Minibinder mutations against a Clostridium DUF3783 protein

The target was a DUF3783 domain-containing protein from Clostridium. Its binding site lay mainly on a helix that mixes nonpolar and charged side chains, and extended to a neighbouring loop and strand. All structures and binding outcomes described here were computed, and none was measured.

Target sequence: MLENKKCILAYGLDVVELMKLQQAKVKIIRVTEDMGKVLVKDILAGSTDKIASDKLPKNEKFVIFNNLSNMQMELAMALTTRILKKKPVLATVTETSLDWEFEYLIEHLLEEREWHKTNKGSAMRHEQE

Starting binder, 65 residues: NEEEEIDDADFEELDALIRRVMKLQERLEENKGDPEKRKEIEAEIEELLKKMREWMIEHGRIPFQ

Co-folded model of the target and the binder:
Amino acid sequence: MLENKKCILAYGLDVVELMKLQQAKVKIIRVTEDMGKVLVKDILAGSTDKIASDKLPKNEKFVIFNNLSNMQMELAMALTTRILKKKPVLATVTETSLDWEFEYLIEHLLEEREWHKTNKGSAMRHEQE
Amino acid sequence: NEEEEIDDADFEELDALIRRVMKLQERLEENKGDPEKRKEIEAEIEELLKKMREWMIEHGRIPFQ
């Protein structure tokens, strides 16, 4: 079960981008490079523990939605798209990912992105039914 | 990777949609005691959200349909 807190986890966004994203009127939790070993559920619960990791990417932006309504998520995606000219990784927190370390979630999302890029040309008719 | 090179001019439609949704959200706050008006506003917001999703799909900003 996802936590009932409506928020956005933001990694890799600068101060100006974070300020502009406040227009979504949803709580934004900034995740920093030194939080890679913190569990997603603990970040959502407000943990400020810094558990060092060098495994988080330095040049990628992630915007991860938690428990947003469809209306909130669509607006937040559109605002993110408008604010960040370079395409960020967009995702949602799932029941499974709550127990993951943040760095593991990030690695998973990057692998998923690469898989979709590789399989884009192989998505054939039978997958569209 | 060309999907990441969206010109500022291409964002004009998205900007207009975002501004309209935000104004309608303000009107919802102003009409708390009018269920019929709120229903009308929510229906318009829903239509605009669909247009925003379509824009993002057309410009490669989200990969699913």
């Amino acid at each position: 079960m996802l936590e009932n807190k409506k928020c956005i986890l933001a990694y890799g966004l600068d101060v100006v981008e974070l300020m502009k994203l406040q227009q979504a009127k949803v709580k934004i939790i900034r995740v920093t490079e030194d939080m890679g070993k913190v569990l997603v559920k603990d970040i959502l619960a407000g943990s400020t523990d810094k558990i060092a990791s060098d495994k988080l990417p330095k040049n990628e932006k992630f915007v991860i939605f938690n428990n947003l309504s469809n209306m909130q998520m669509e607006l937040a995606m559109a605002l993110t798209t408008r604010i960040l000219k370079k395409k960020p990784v967009l995702a949602t927190v799932t029941e499974t990912s709550l127990d993951w370390e943040f760095e593991y979630l990030i690695e998973h999302l990057l692998e998923e992105r690469e898989w979709h890029k590789t399989n884009k040309g192989s998505a054939m008719r039978h997958e569209q039914e | 990777n060309e999907e990441e090179e969206i010109d500022d001019a291409d964002f004009e439609e998205l900007d207009a949609l975002i501004r309209r949704v935000m104004k309608l959200q303000e009107r919802l706050e102003e009409n708390k005691g009018d269920p019929e008006k709120r229903k009308e506003i929510e229906a318009e917001i829903e239509e605009l959200l669909k247009k925003m999703r379509e824009w993002m799909i057309e410009h490669g900003r989200i990969p699913f349909q």

Initially, the binder's first helix lay against target A78, L79, T81 and R82, and its second against target M71, E74, L75, M77 and A78. The loop after the second helix reached target K87. Each mutant was made from the best design so far and compared with it, and mutations were carried forward only where stated.

The double mutant R53I and R61W ranked far worse than the start. Binder R53, on the second helix, had formed a salt bridge with target E74. Binder R61, in the loop, had rested against target T81 and K87 and hydrogen-bonded to the backbone of target L84. The mutant could not be placed reliably on the target. Losing either arginine's polar interaction might have been responsible, but the two effects could not be separated.

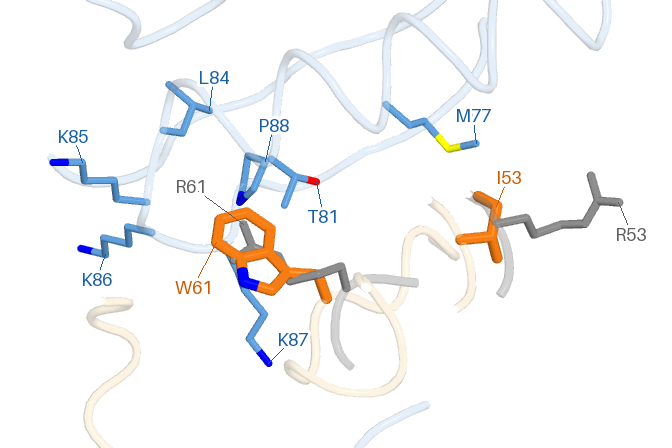
R61W in the R53I and R61W mutant, near target T81, L84 and K87, with the old side chain gray, the new one orange and target residues blue. The close-ups each come from a single predicted structure, whose polar contacts are dashed; the description keeps to bonds found in a majority of the models.

I18Y, on the first helix, lowered the predicted affinity. Isoleucine had lain against target A78 and L79, whereas tyrosine met target L75, and binder M52 lost its own contact with that leucine. The larger ring probably fitted this nonpolar patch less well and disturbed its neighbour.

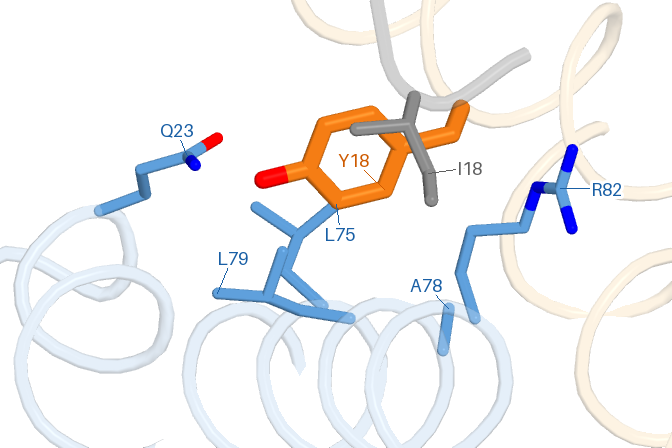
I18Y with target L75, A78 and L79.

L14F, also on the first helix, left the ranking about the same. Leucine had touched target T81, and phenylalanine reached target A78 and R82 instead. Nearby contacts were reshuffled: binder I18, for example, exchanged target A78 for R82. The gains and losses apparently balanced.

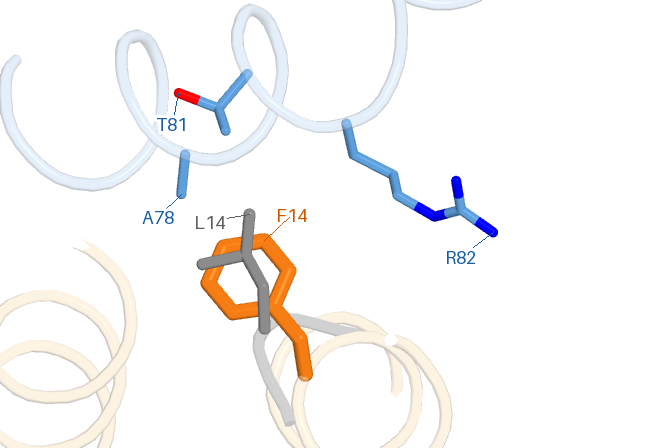
L14F with target A78, T81 and R82.

L49V, on the second helix, gave a better predicted binder and became the best design so far. Both side chains sat against target M71 and E74, so the contacts did not explain the gain. The shorter valine may have fitted more comfortably between the helices.

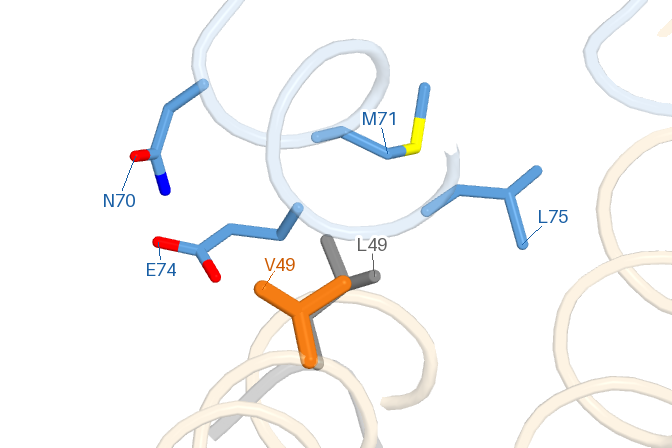
L49V with target M71, E74 and L75.

With D15F, predicted affinity was far lower. Binder D15, on the first helix, had lain against target R82 and formed a salt bridge with it. Phenylalanine cannot pair with that positive charge, and the mutant had no dependable binding position. This suggested that the charge pair helped anchor the helix, although the ring's bulk may also have mattered.

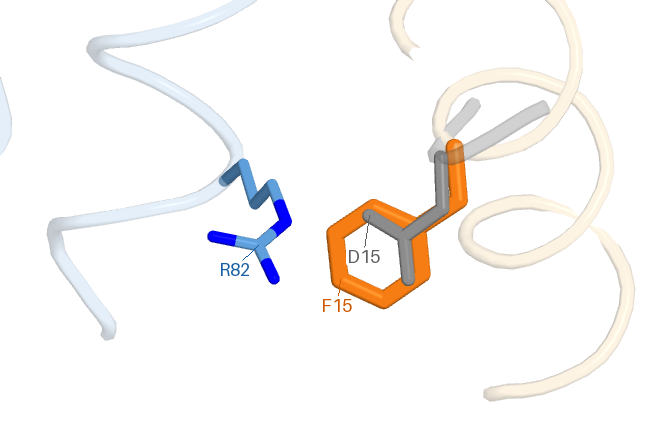
D15F with target R82.

V49N made little difference to predicted affinity. Asparagine kept the contact with target E74 but not M71. Meanwhile, binder L14 gained a contact with target R82, and binder R53 no longer lay closely against target E74. Position 49 thus seemed to tolerate a compact polar residue, but valine was retained.

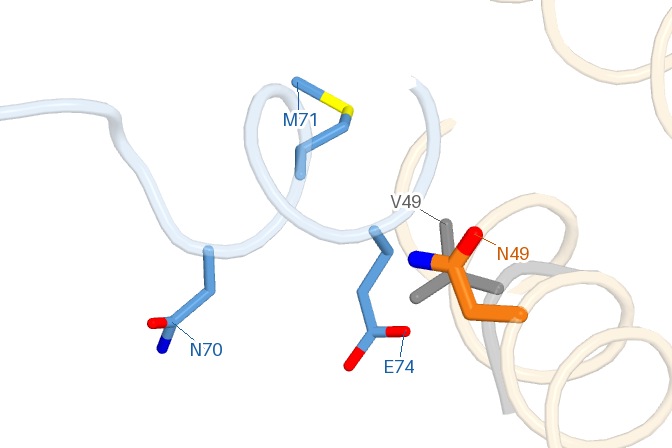
V49N with target M71 and E74.

M52K, on the second helix, was a far poorer predicted binder. Methionine had rested on target A78, and with lysine no trustworthy complex emerged. A likely reason was the cost of burying a charged group against a nonpolar surface.

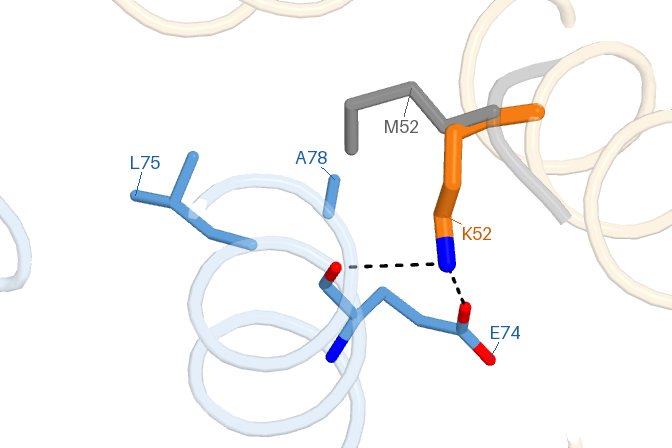
M52K with target E74, L75 and A78.

I62V, in the binder's C-terminal loop, was expected to enhance affinity and was carried forward alongside L49V. Isoleucine had only grazed target M77 and L90, and valine made no lasting contact. However, the binder shifted on the target, bringing binder L14 against target A78 and R82, and binder I18 against target R82. The benefit was probably indirect, with a smaller loop residue letting the first helix settle more closely.

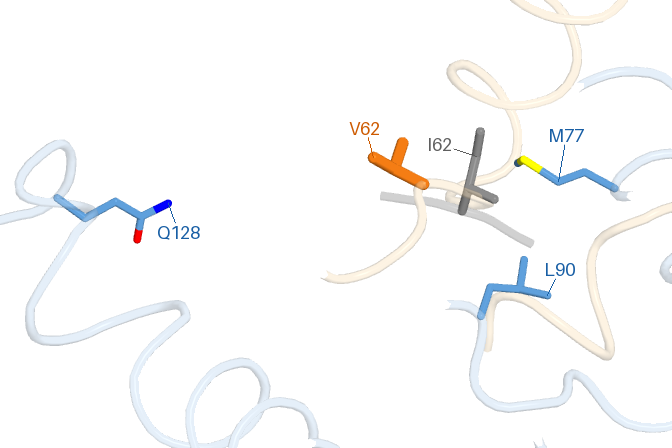
I62V with target M77 and L90.

The reversion V49L ranked worse. Valine had touched both target M71 and E74, but leucine touched only M71, and binder M52 also lost its contact with target E74. This agreed with the earlier comparison and suggested that leucine was too long for the space.

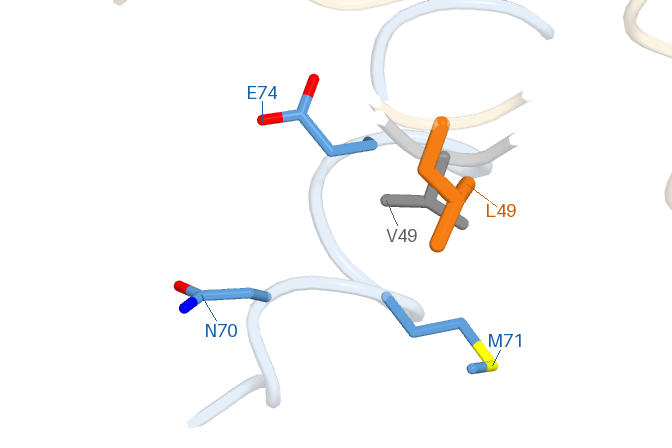
V49L with target N70, M71 and E74.

M22A, on the first helix, was expected to reduce affinity. Methionine had leaned on target Q23, which alanine scarcely reached. The binder also moved, and its L14 came away from target A78, T81 and R82. The long side chain may therefore have supported the position of the whole helix.

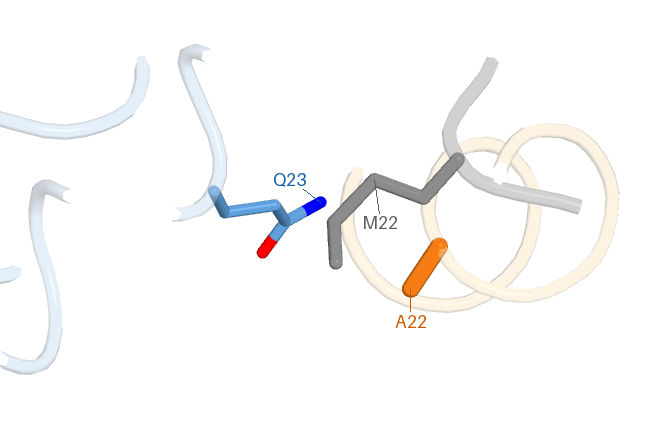
M22A with target Q23.

Combining M52T with Q65Y made predicted affinity far lower. Binder M52 had by now covered target E74, L75 and A78, while the terminal binder Q65 had hydrogen-bonded to target T92. No reliable arrangement was found for the mutant. Threonine offers less nonpolar reach than methionine, and tyrosine cannot reproduce glutamine's hydrogen-bonding geometry, so either change could have contributed.

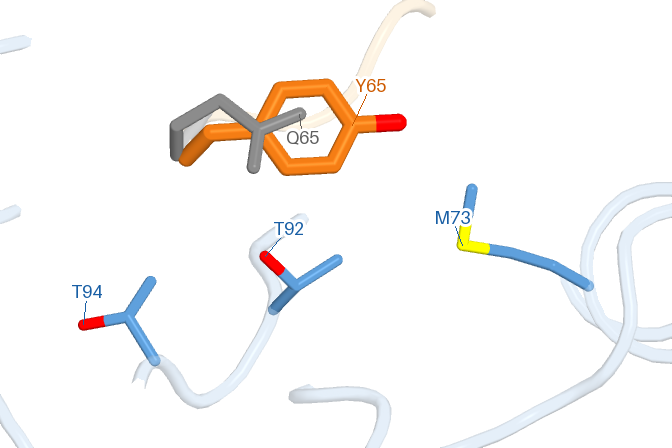
Q65Y, from the M52T and Q65Y mutant, with target M73, T92 and T94.

L14F, now made in the design carrying L49V and I62V, ranked far worse. Leucine had touched target A78, T81 and R82, and phenylalanine kept only the first two. On the other helix, binder V49 lost target M71, and binder M52 lost target E74 and L75. The ring had been tolerated in the starting design, so the shifted interface had probably left less room for it.

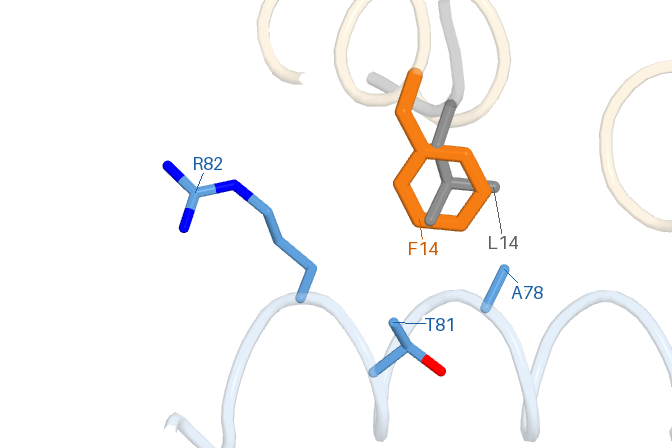
L14F with target A78, T81 and R82.

Predicted affinity was essentially unchanged by F11Y, on the first helix. Either ring lay against target R82, and the added hydroxyl brought no evident new interaction. Phenylalanine stayed in place.

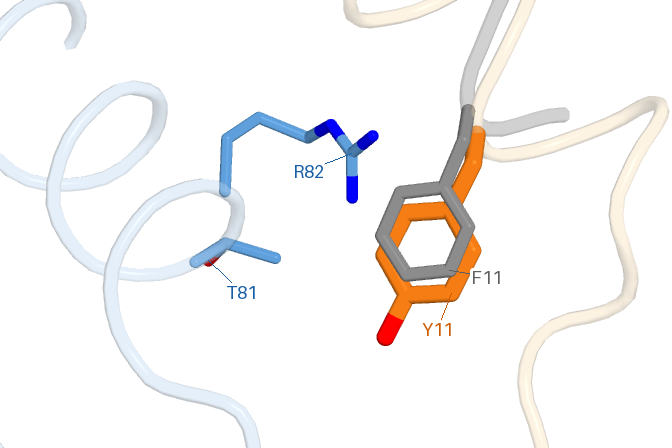
F11Y with target T81 and R82.

Q25N together with V49A produced a much poorer predicted binder. Binder Q25, on the first helix, had brushed target M71 and L75, and asparagine brushed only L75. Alanine at position 49 kept target E74 but lost M71. Binder L14 also parted from target R82, and binder M52 from target L75. Shortening both side chains may have left this end underfilled, but neither mutation was tested alone.

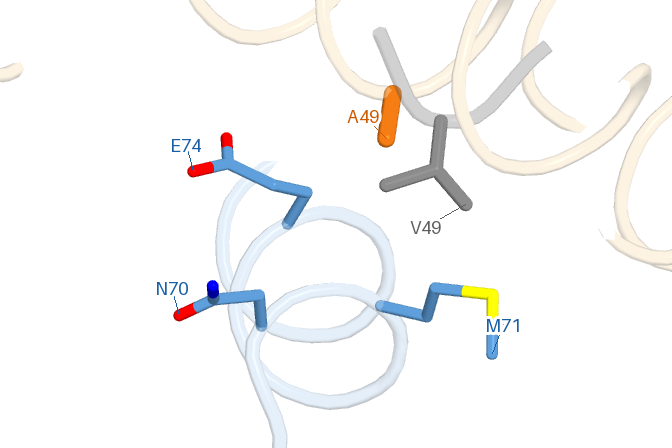
V49A, from the Q25N and V49A mutant, with target M71 and E74.

E2R, near the binder's N terminus, ranked about level with the best design so far and was not adopted. Glutamate had formed a salt bridge with target K87, while arginine had no consistent partner. That bridge seemed to contribute little, as is common for charge pairs on flexible ends.

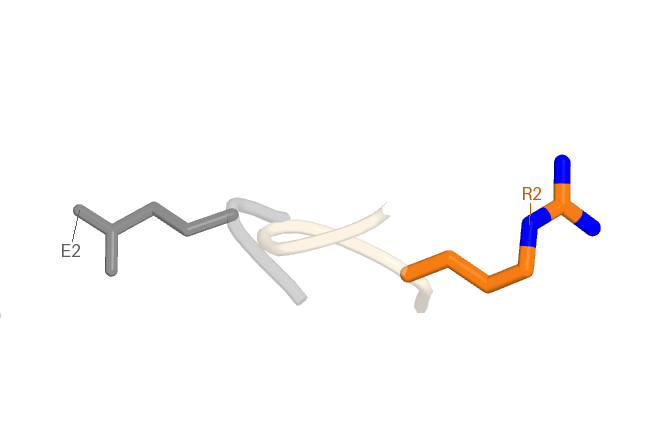
E2R, with the old binder laid onto the new pose and no target residue close enough to draw.

V49A paired with R61F was expected to reduce affinity greatly. Alanine again lost target M71, while phenylalanine kept arginine's contacts with target T81, K87 and L90. Binder L14 lost target R82 and binder M52 lost target E74, although binder D8 gained a salt bridge with target K85 and binder F11 reached target T81. Both V49A mutants had fared poorly, hinting that alanine was too small, but the accompanying mutations left this uncertain.

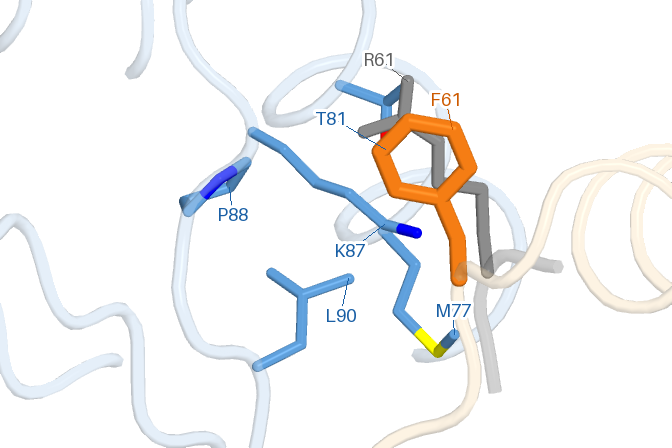
R61F, from the V49A and R61F mutant, with target T81, K87 and L90.

F11Y combined with M56L ranked better, and both mutations were kept. Tyrosine again lay against target R82. On the second helix, binder M56 had touched target M77 and A78, whereas leucine touched target E74 and M77. Since F11Y alone had been neutral in the same design, M56L was the likelier source of the gain, though the two might have acted together. The less flexible leucine may have fitted the target helix more snugly.

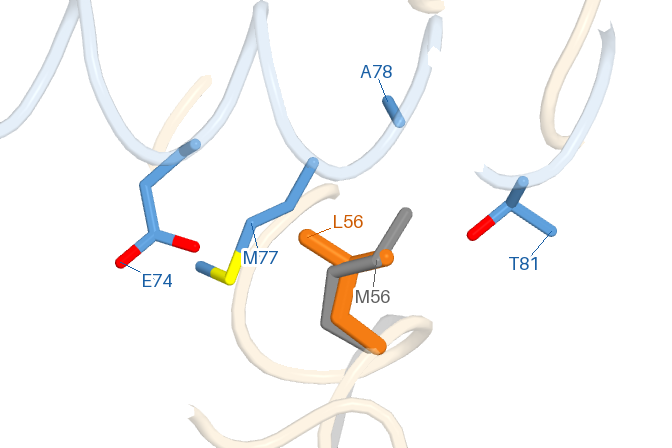
M56L, from the F11Y and M56L mutant, with target E74, M77 and A78.

The best design overall carried F11Y, L49V, M56L and I62V. It ranked far better than the start, and its interface was predicted with confidence.

Final binder: NEEEEIDDADYEELDALIRRVMKLQERLEENKGDPEKRKEIEAEIEELVKKMREWLIEHGRVPFQ

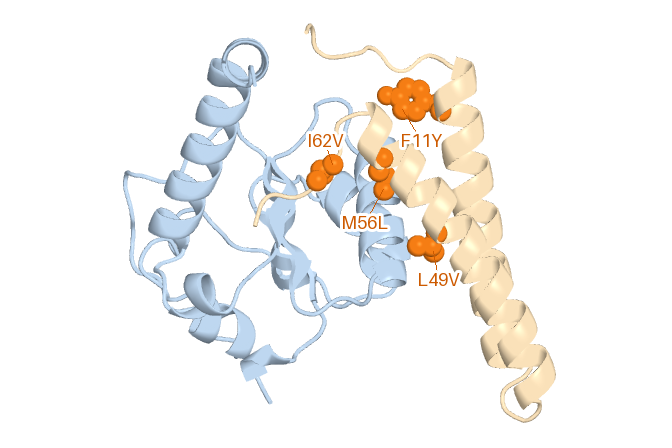
The whole final complex, with the target pale blue, the binder pale orange and side chains that differ from the start as orange spheres.

The predictions favored a nonpolar core over target L75, M77, A78, L79 and T81, supplied by binder L14, I18, M52 and L56 and supported by a long side chain at binder 22. Salt bridges flanked it: binder D15 with target R82, and binder R53 with target E74, though R53 was never changed alone. Either phenylalanine or tyrosine served at binder 11. Compact residues suited binder 49, facing target M71 and E74, and valine was preferred to isoleucine at binder 62. In the final model the tail also contributed, with binder F64 forming backbone hydrogen bonds to target L90 and T92 and resting against target V89, L109, E112 and R113, although that residue went untested.

The predictions argued against aromatic rings at binder 15 and 18, and at 14 once the binder had shifted. They also disfavored lysine at 52, leucine at 49 and alanine at 22, with less certain warnings against alanine at 49 and aromatic replacements for binder R61.